Engineer: What stands out on this target is a phenylalanine near its N-terminus, because side chains from two helices of the binder gather on it. The target is a bAvd-like domain-containing protein from the Parcubacteria group, and the binder is an 86-residue minibinder. All structures here are modelled, and each change in binding is read from how a structure prediction model rates the mutant's interface, not from a measurement.

Target sequence: MQLPNVVFEFVLKQQDIFFVLFADVKFLPRGEQVLKINYLIKHMINDTHKLSGQFSMDIPIFKKTYDFMREFYVFELDFPKKDRYTLGQRCEFYIVDVLEGVMIAAQTEKSKKLQILEGVSNKLDLLKVFIRLSADLKILSDKRYIVCQNHLQEIGRMLGGWMRSVRE

Starting binder sequence: MEALFYLFLVLIKFAKSIIEKSPEKEKLLKKLERVKKNFEKFAKVYFKIREAVLTGKTSPEELEKLFKELRRLGKEGREDNKKLSQ

Predicted structure:
């Protein structure tokens, strides 16, 4: 099967998973509904990660950022409810912004990559700020903050290297 | 939660970029646009339900209508995907 058809069939598979997992959202006590949604989301993230190696997106920075997103969702289970929907959600969107920028840069011609990667760097910097804030507010434990910082520093090193290679 | 729906839209954008470079792009882009529309309909209802649950301001009757609509859209979307698959 040619790559465009493989990618299309992958999208169909992910959409079917979405429809099955999210169609059972019911009127439940708020705590129970959040746990069910987070469990279903964790399964979807794992399946997407397993399939990422079948695309031309076998880029280490993509894998590292995706792994960070998965671990951050686990940490969010222990966030106070109010912080999960504010601070946690904002971090989630910044992580996805980094993933989006990495995917776009990988498919963009070299002359235009740097502008995209600079935008990714800005989103990564914002993410670092909100992760630090989470620790300052005692929402993240010191141990979990160190885990997050190790991920973010590694992602930052990879991004910096990519940007240098593009500038030549 | 919202980030996962956003991530799926990012996957659609990525698929589109690959398909656009293909000689078969016209056929597959039409199919992908239909996939995107079905997803957006489903996502809209899902986020209405989530807002209703988070605020607690939606009547049980209206919430049940939203759940029924979500299940209908999911089922119709999966049936449509079978037709779109090769």
């Amino acid at each position: 099967m040619q790559l465009p058809n493989v990618v299309f069939e992958f999208v169909l598979k992910q959409q079917d998973i979405f429809f099955v997992l999210f169609a059972d959202v019911k009127f439940l006590p708020r705590g129970e509904q959040v746990l069910k949604i987070n469990y279903l989301i964790k399964h979807m993230i794992n399946d997407t990660h397993k399939l990422s190696g079948q695309f031309s997106m076998d880029i280490p920075i993509f894998k590292k950022t995706y792994d960070f997103m998965r671990e951050f969702y686990v940490f969010e289970l222990d966030f106070p409810k109010k912080d999960r929907y504010t601070l946690g959600q904002r971090c989630e969107f910044y992580i996805v912004d980094v993933l989006e920028g990495v995917m776009i840069a990988a498919q963009t011609e070299k002359s235009k990559k740097l502008q995209i990667l600079e935008g990714v760097s800005n989103k990564l910097d914002l993410l670092k700020v909100f992760i630090r804030l989470s620790a300052d507010l005692k929402i993240l434990s010191d141990k979990r903050y160190i885990v997050c910082q190790n991920h973010l520093q590694e992602i930052g090193r990879m991004l910096g290297g990519w940007m240098r290679s593009v500038r030549e | 939660m919202e980030a996962l729906f956003y991530l799926f839209l990012v996957l659609i954008k990525f698929a589109k970029s690959i398909i656009e470079k293909s000689p078969e792009k016209e056929k597959l882009l039409k199919k992908l646009e239909r996939v995107k529309k079905n997803f957006e309909k489903f996502a809209k209802v899902y986020f209405k339900i989530r807002e209703a649950v988070l605020t607690g301001k939606t009547s049980p009757e209206e919430l049940e209508k939203l759940f029924k609509e979500l299940r209908r859209l999911g089922k119709e979307g999966r049936e449509d995907n079978k037709k779109l698959s090769q």

What meets that phenylalanine?

Analyst: It is the target's F8. In the starting design, L28, K31, L32 and V35 of the binder's helix 2 pack on it, joined by L84 of helix 3. The binder's helix 1 covers a wider surface that is largely hydrophobic, including the target's F10, F18, F22, F55 and M103, with the acidic D97 and E100 close by. Both chains have an F8, so it matters to say whose is meant.

Engineer: The first mutant carries two substitutions in helix 2, L28→N and V35→Q. Each puts a polar side chain where a hydrophobic one was. How does it fare?

Analyst: Its predicted affinity is much lower, so the working design stays as it is. There, L28 packs on the target's P4 and F8, while V35 packs on F8 and its backbone hydrogen-bonds to Q15. The model settles on no trustworthy pose for the mutant, which leaves no new contacts to read. Polar side chains probably suit the ring of F8 poorly, but the two substitutions came together and neither can be blamed alone.

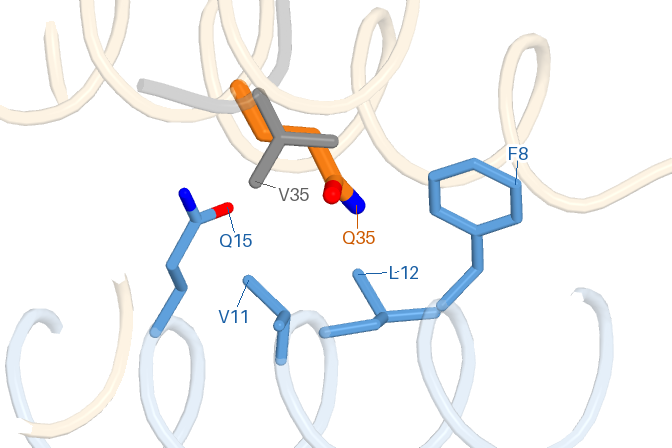
The V35→Q substitution, with the old side chain in gray, the new one in orange and the target's F8, V11, L12 and Q15 in blue. The close-ups each come from a single predicted structure, whose polar contacts are dashed; the text goes by what most predictions agree on, which may be fewer bonds.

Engineer: Next is F14→Y, in the middle of helix 1. It adds a hydroxyl and keeps the ring.

Analyst: Predicted binding is about the same, and the substitution is not carried forward. F14 packs on the target's F55, M57, M103 and Q107, whereas Y14 keeps only M103. That loss might suggest a weaker mutant, so the contacts don't fully explain the result. The retained aromatic ring may be what matters.

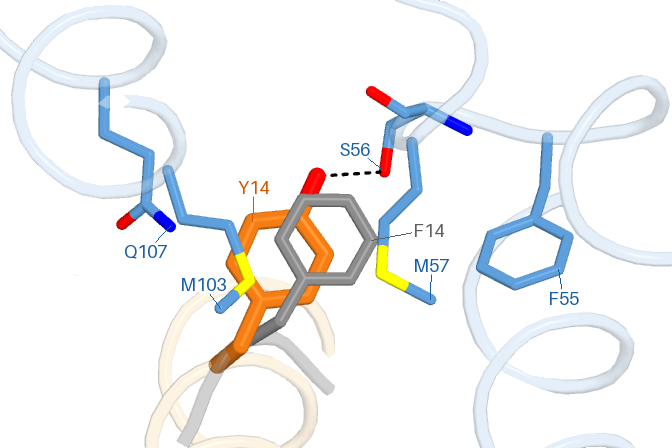
The F14→Y substitution beside the target's F55, S56, M57, M103 and Q107.

Engineer: The same position again, now F14→W, together with E2→D at the start of helix 1?

Analyst: No real change in predicted affinity, and the working design stands. W14 packs on V7, F10, L51, F55 and M103 of the target, a different set from F14's but still mostly hydrophobic. D2 keeps E2's hydrogen bond to Q89 and its packing on F93. Both substitutions preserve the character of the original side chain, which probably explains the small effect.

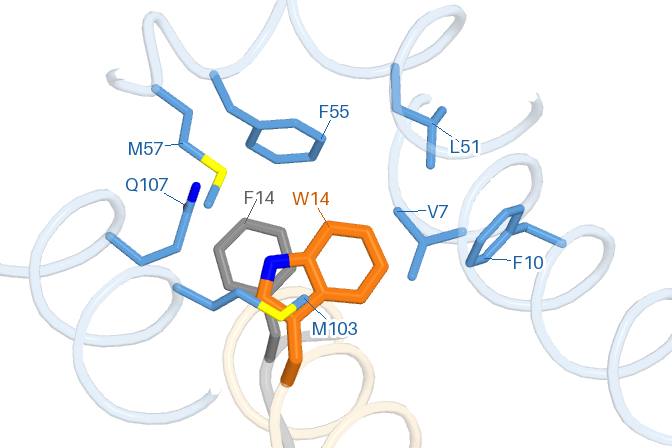
The F14→W substitution beside the target's V7, F10, L51, F55, M57, M103 and Q107.

Engineer: Y6→S, also in helix 1, trades a large aromatic side chain for a very small one. What happens?

Analyst: It is computed to be neutral, so Y6 stays. Y6 packs on the target's F93 and V96 and hydrogen-bonds to D97 and E100. S6 is too short to do much more than graze F93 and V96. The contacts don't show why losing so much costs so little; perhaps the tyrosine contributes less than its list of partners implies.

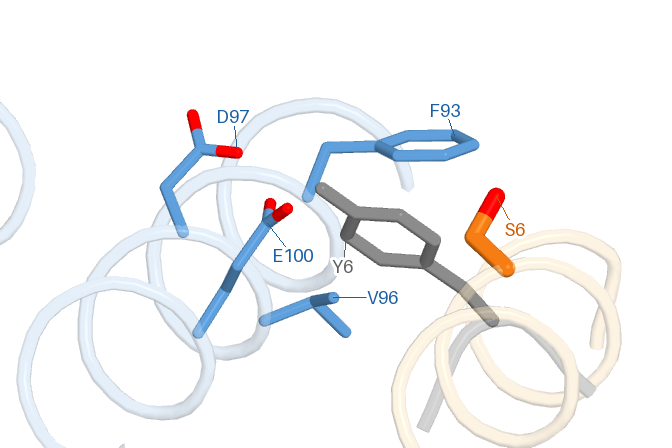
The Y6→S substitution beside the target's F93, V96, D97 and E100.

Engineer: The next mutant joins two distant sites: A3→L in helix 1 and R78→N in helix 3.

Analyst: This one is predicted to bind far more weakly, and it is dropped. In the working design A3 packs on the target's E92, and R78 packs on D16, F19 and V20. The mutant has no reliable modelled pose to compare. Leucine's extra bulk or asparagine's missing positive charge could be responsible, and this pair cannot separate them.

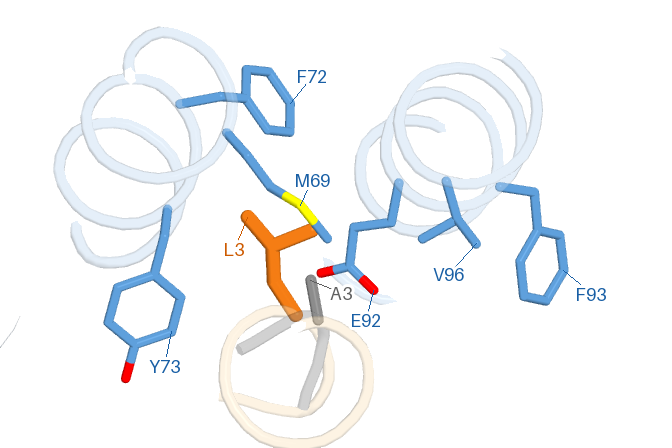
The A3→L substitution beside the target's M69, F72, Y73, E92, F93 and V96.

Engineer: Another pair: M1→V at the N-terminus and V53→Y in helix 2.

Analyst: Predicted binding barely moves, and neither substitution is kept. M1 packs on the target's I37; V1 packs on I37 and F22, and its backbone hydrogen-bonds to Y73 and E92. V53 packs on F27, but Y53 finds no steady partner on the target. The gain at one end may offset the loss at the other.

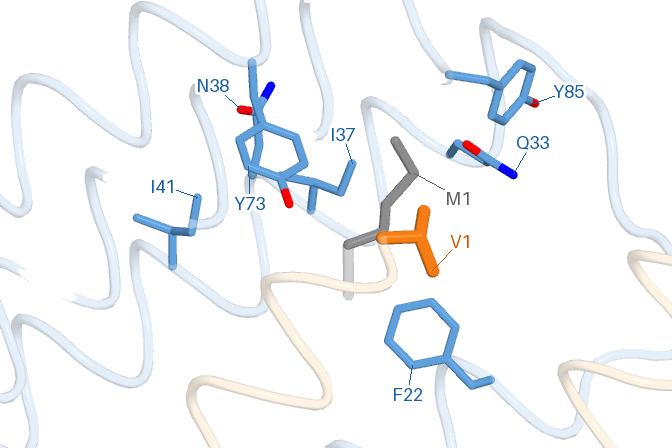
The M1→V substitution beside the target's F22, Q33, I37, N38, I41, Y73 and Y85.

Engineer: Back to the target's F8, with L28→M and L32→V. Both positions remain hydrophobic.

Analyst: Predicted affinity is about level, so the original leucines remain. M28 still packs on P4 and F8 of the target and adds N5, and V32 still packs on F8. The likely reason is that the nonpolar character of this patch survives.

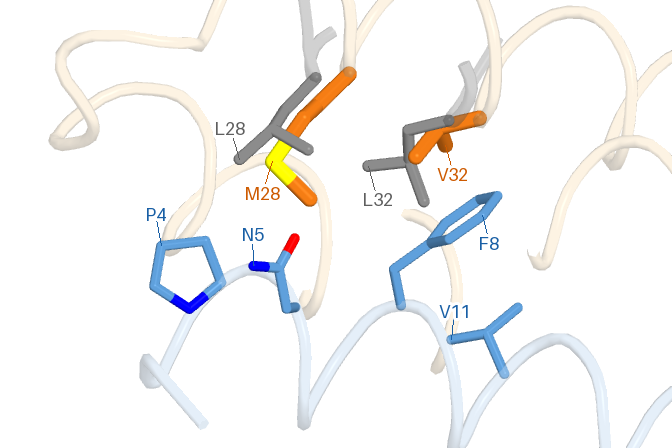
The L28→M and L32→V substitutions beside the target's P4, N5, F8 and V11.

Engineer: L11→F is a single substitution in helix 1, exchanging a leucine for a larger aromatic residue. What does the model make of it?

Analyst: It is computed to be strongly favorable, and this mutant becomes the working design. L11 packs only on the target's F10, while F11 reaches F10, Q14 and M103. The binder's M1 also gains contacts with L21, F22 and K26. The larger aromatic side chain probably covers more of this hydrophobic surface.

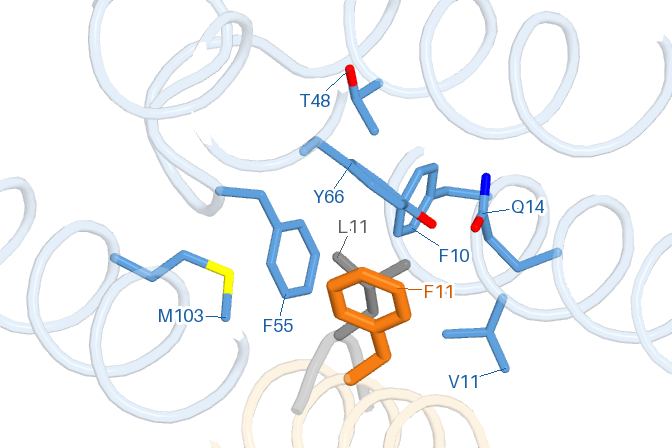
The L11→F substitution beside the target's F10, V11, Q14, T48, F55, Y66 and M103.

Engineer: With F11 now in place, the next mutant has F5→V and F11→L, the second restoring the original residue.

Analyst: Its predicted binding is much weaker, so both phenylalanines stay. F5 packs on the target's F18 and F22, but V5 keeps only F22. L11 retains F10 and M103 and loses Q14. Both side chains shrink, which likely costs hydrophobic contact. Since restoring L11 by itself undoes the previous gain, the share due to F5→V remains unknown.

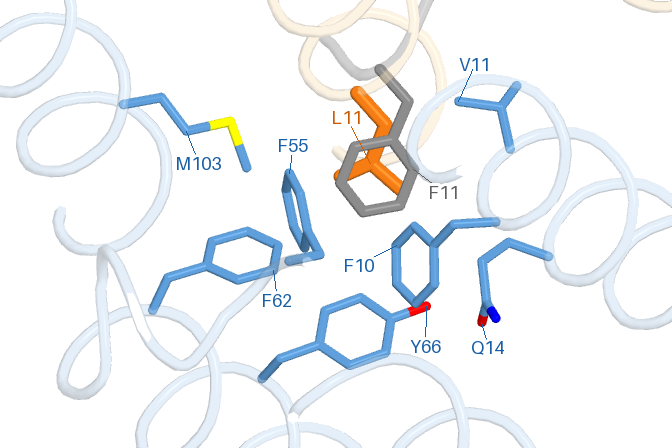
The F11→L substitution beside the target's F10, V11, Q14, F55, F62, Y66 and M103.

Engineer: Now the binder's own F8, also in helix 1: F8→I, a smaller side chain that is still hydrophobic.

Analyst: Predicted affinity falls sharply, and the working design is unchanged. The binder's F8 packs on the target's V11, Q14 and Q15, whereas I8 packs on F10 alone. The whole modelled pose shifts too: L4 and F5 move onto M44, and M1 loses L21, F22 and K26. Isoleucine is probably too small, and lacks the ring, to hold the original arrangement.

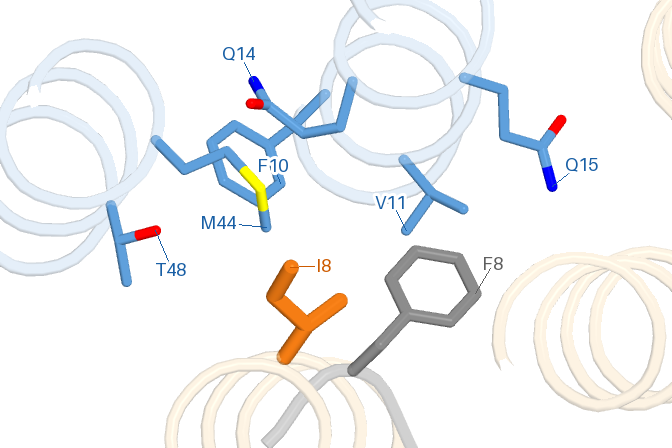
The F8→I substitution beside the target's F10, V11, Q14, Q15, M44 and T48.

Engineer: Two substitutions at positions without steady target contacts in the working design: V53→E in helix 2 and P60→K in helix 3.

Analyst: The pair is predicted to bind more tightly and becomes the working design. E53 forms a salt bridge with the target's K26, and its backbone hydrogen-bonds to K81. K60 still touches nothing steadily. Elsewhere, the binder's R71 gains a salt bridge with D24. Opposite charges offer a plausible reason, but P60→K was never tested apart, so the credit stays shared.

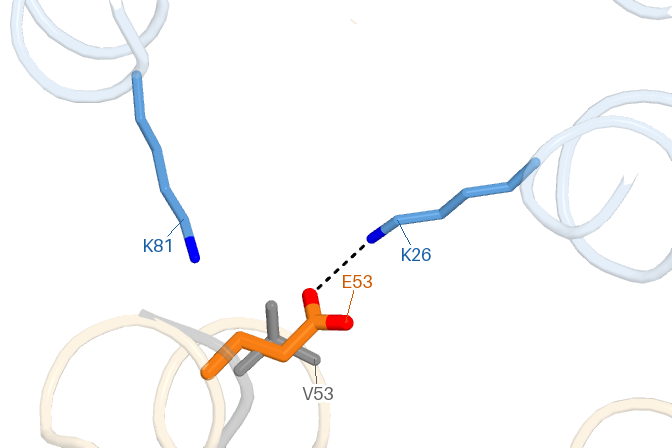
The V53→E substitution beside the target's K26 and K81.

Engineer: Position 14 once more, with F14→Q. This time the ring goes.

Analyst: It is computed to be unfavorable, so F14 remains. F14 packs on the target's F55, M103 and Q107. Q14 still packs on F55 and gains a hydrogen bond to Q107, but loses M103. A polar, nonaromatic side chain is probably a poor match here, which agrees with the neutral results for the aromatic Y14 and W14.

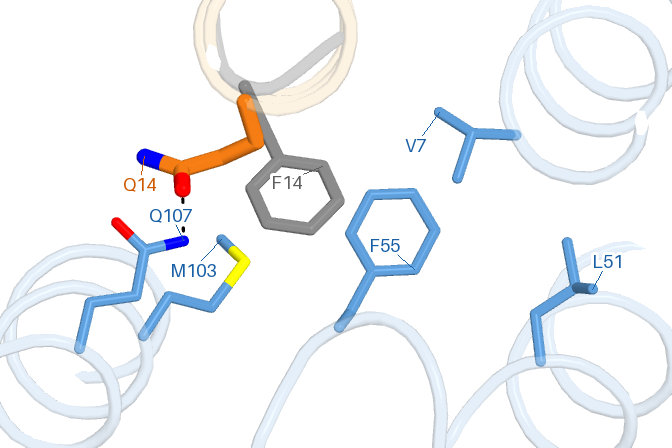
The F14→Q substitution beside the target's V7, L51, F55, M103 and Q107.

Engineer: R78→K, in helix 3, changes the side chain but keeps its positive charge.

Analyst: Predicted binding holds steady, and R78 stays. Both residues pack on the target's D16, F19 and V20. Keeping a positive charge beside D16 may be enough. The mutant also loses the salt bridge between the binder's R71 and D24, with no evident penalty.

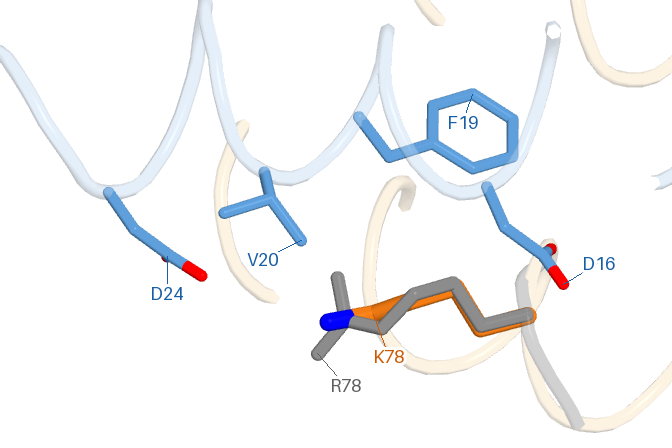
The R78→K substitution beside the target's D16, F19, V20 and D24.

Engineer: Another pair brings in positive charge: Y6→K in helix 1 and F67→R in helix 3.

Analyst: Predicted binding is stronger, and the pair is carried forward. Y6 packs on the target's F93 and V96 and hydrogen-bonds to E100. K6 keeps that packing and forms a salt bridge with D97 instead. R67 packs on F27, as F67 did. Salt bridges from E53 to K26 and from R71 to D24 disappear, yet the net prediction improves. Lysine's charge suits the acidic D97, though the pair leaves each substitution's share unsettled.

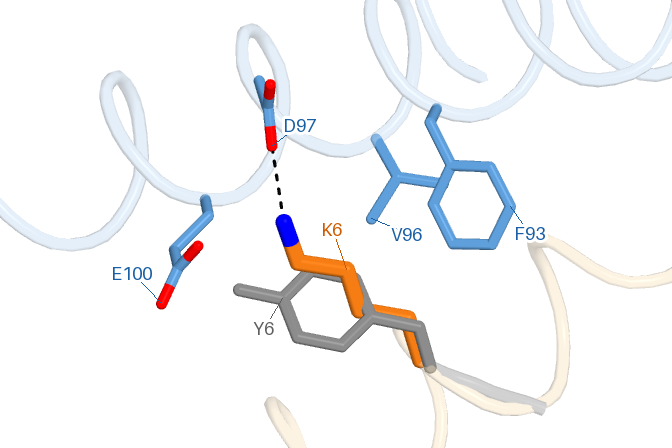
The Y6→K substitution beside the target's F93, V96, D97 and E100.

Engineer: And V35→Y, in helix 2, facing the target's F8 with a much larger side chain?

Analyst: It is predicted to bind far more weakly, so V35 stays. Y35's own contacts don't show why: it still packs on F8, and its backbone still hydrogen-bonds to Q15. The losses are elsewhere, from I19 to P4 and from S85 and Q86 to E9. The added bulk may disturb the surrounding fit.

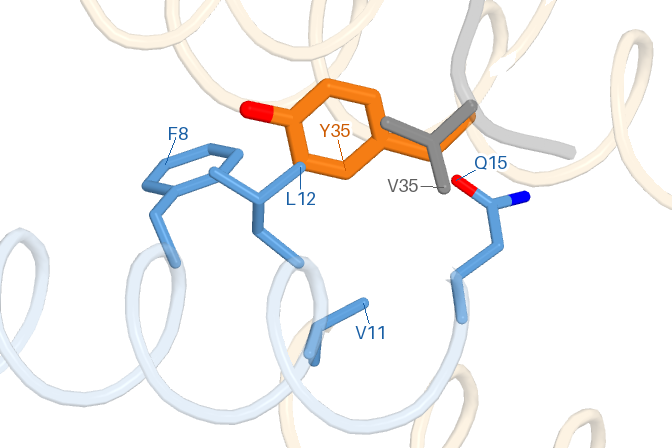
The V35→Y substitution beside the target's F8, V11, L12 and Q15.

Engineer: Which design is best overall?

Analyst: The working design that gained K6 and R67. It differs from the start by Y6→K, L11→F, V53→E, P60→K and F67→R, and its predicted affinity is far higher.

Final binder sequence: MEALFKLFLVFIKFAKSIIEKSPEKEKLLKKLERVKKNFEKFAKVYFKIREAELTGKTSKEELEKLRKELRRLGKEGREDNKKLSQ

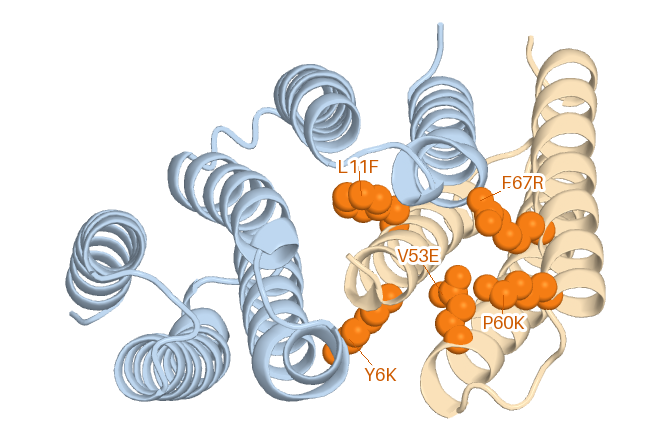
The whole final complex, with the target in pale blue, the binder in pale orange and the side chains that differ from the start as orange spheres.

Engineer: So what does this target want from a binder?

Analyst: Above all, the predictions favor large aromatic side chains along helix 1. Phenylalanine at 11 has the clearest support, the binder's F8 should not shrink to isoleucine, and position 14 accepts phenylalanine, tyrosine or tryptophan but not glutamine. Around the target's F8, they favor modest hydrophobic residues: leucine or methionine at 28, leucine or valine at 32, and valine at 35, where tyrosine fares badly. Polar residues at 28 and 35 look risky, though they were tried only together.

Charge helps when it matches the target. Lysine at 6 fits D97, and glutamate at 53 can meet K26, but both arrived in pairs, and the final model no longer shows the second bridge. At 78, arginine or lysine suits the surface around D16; asparagine appeared only in a failing pair. The predictions therefore favor a broad aromatic face, a compact hydrophobic patch and selective charges at the edges. Whether the final design truly binds is still unknown.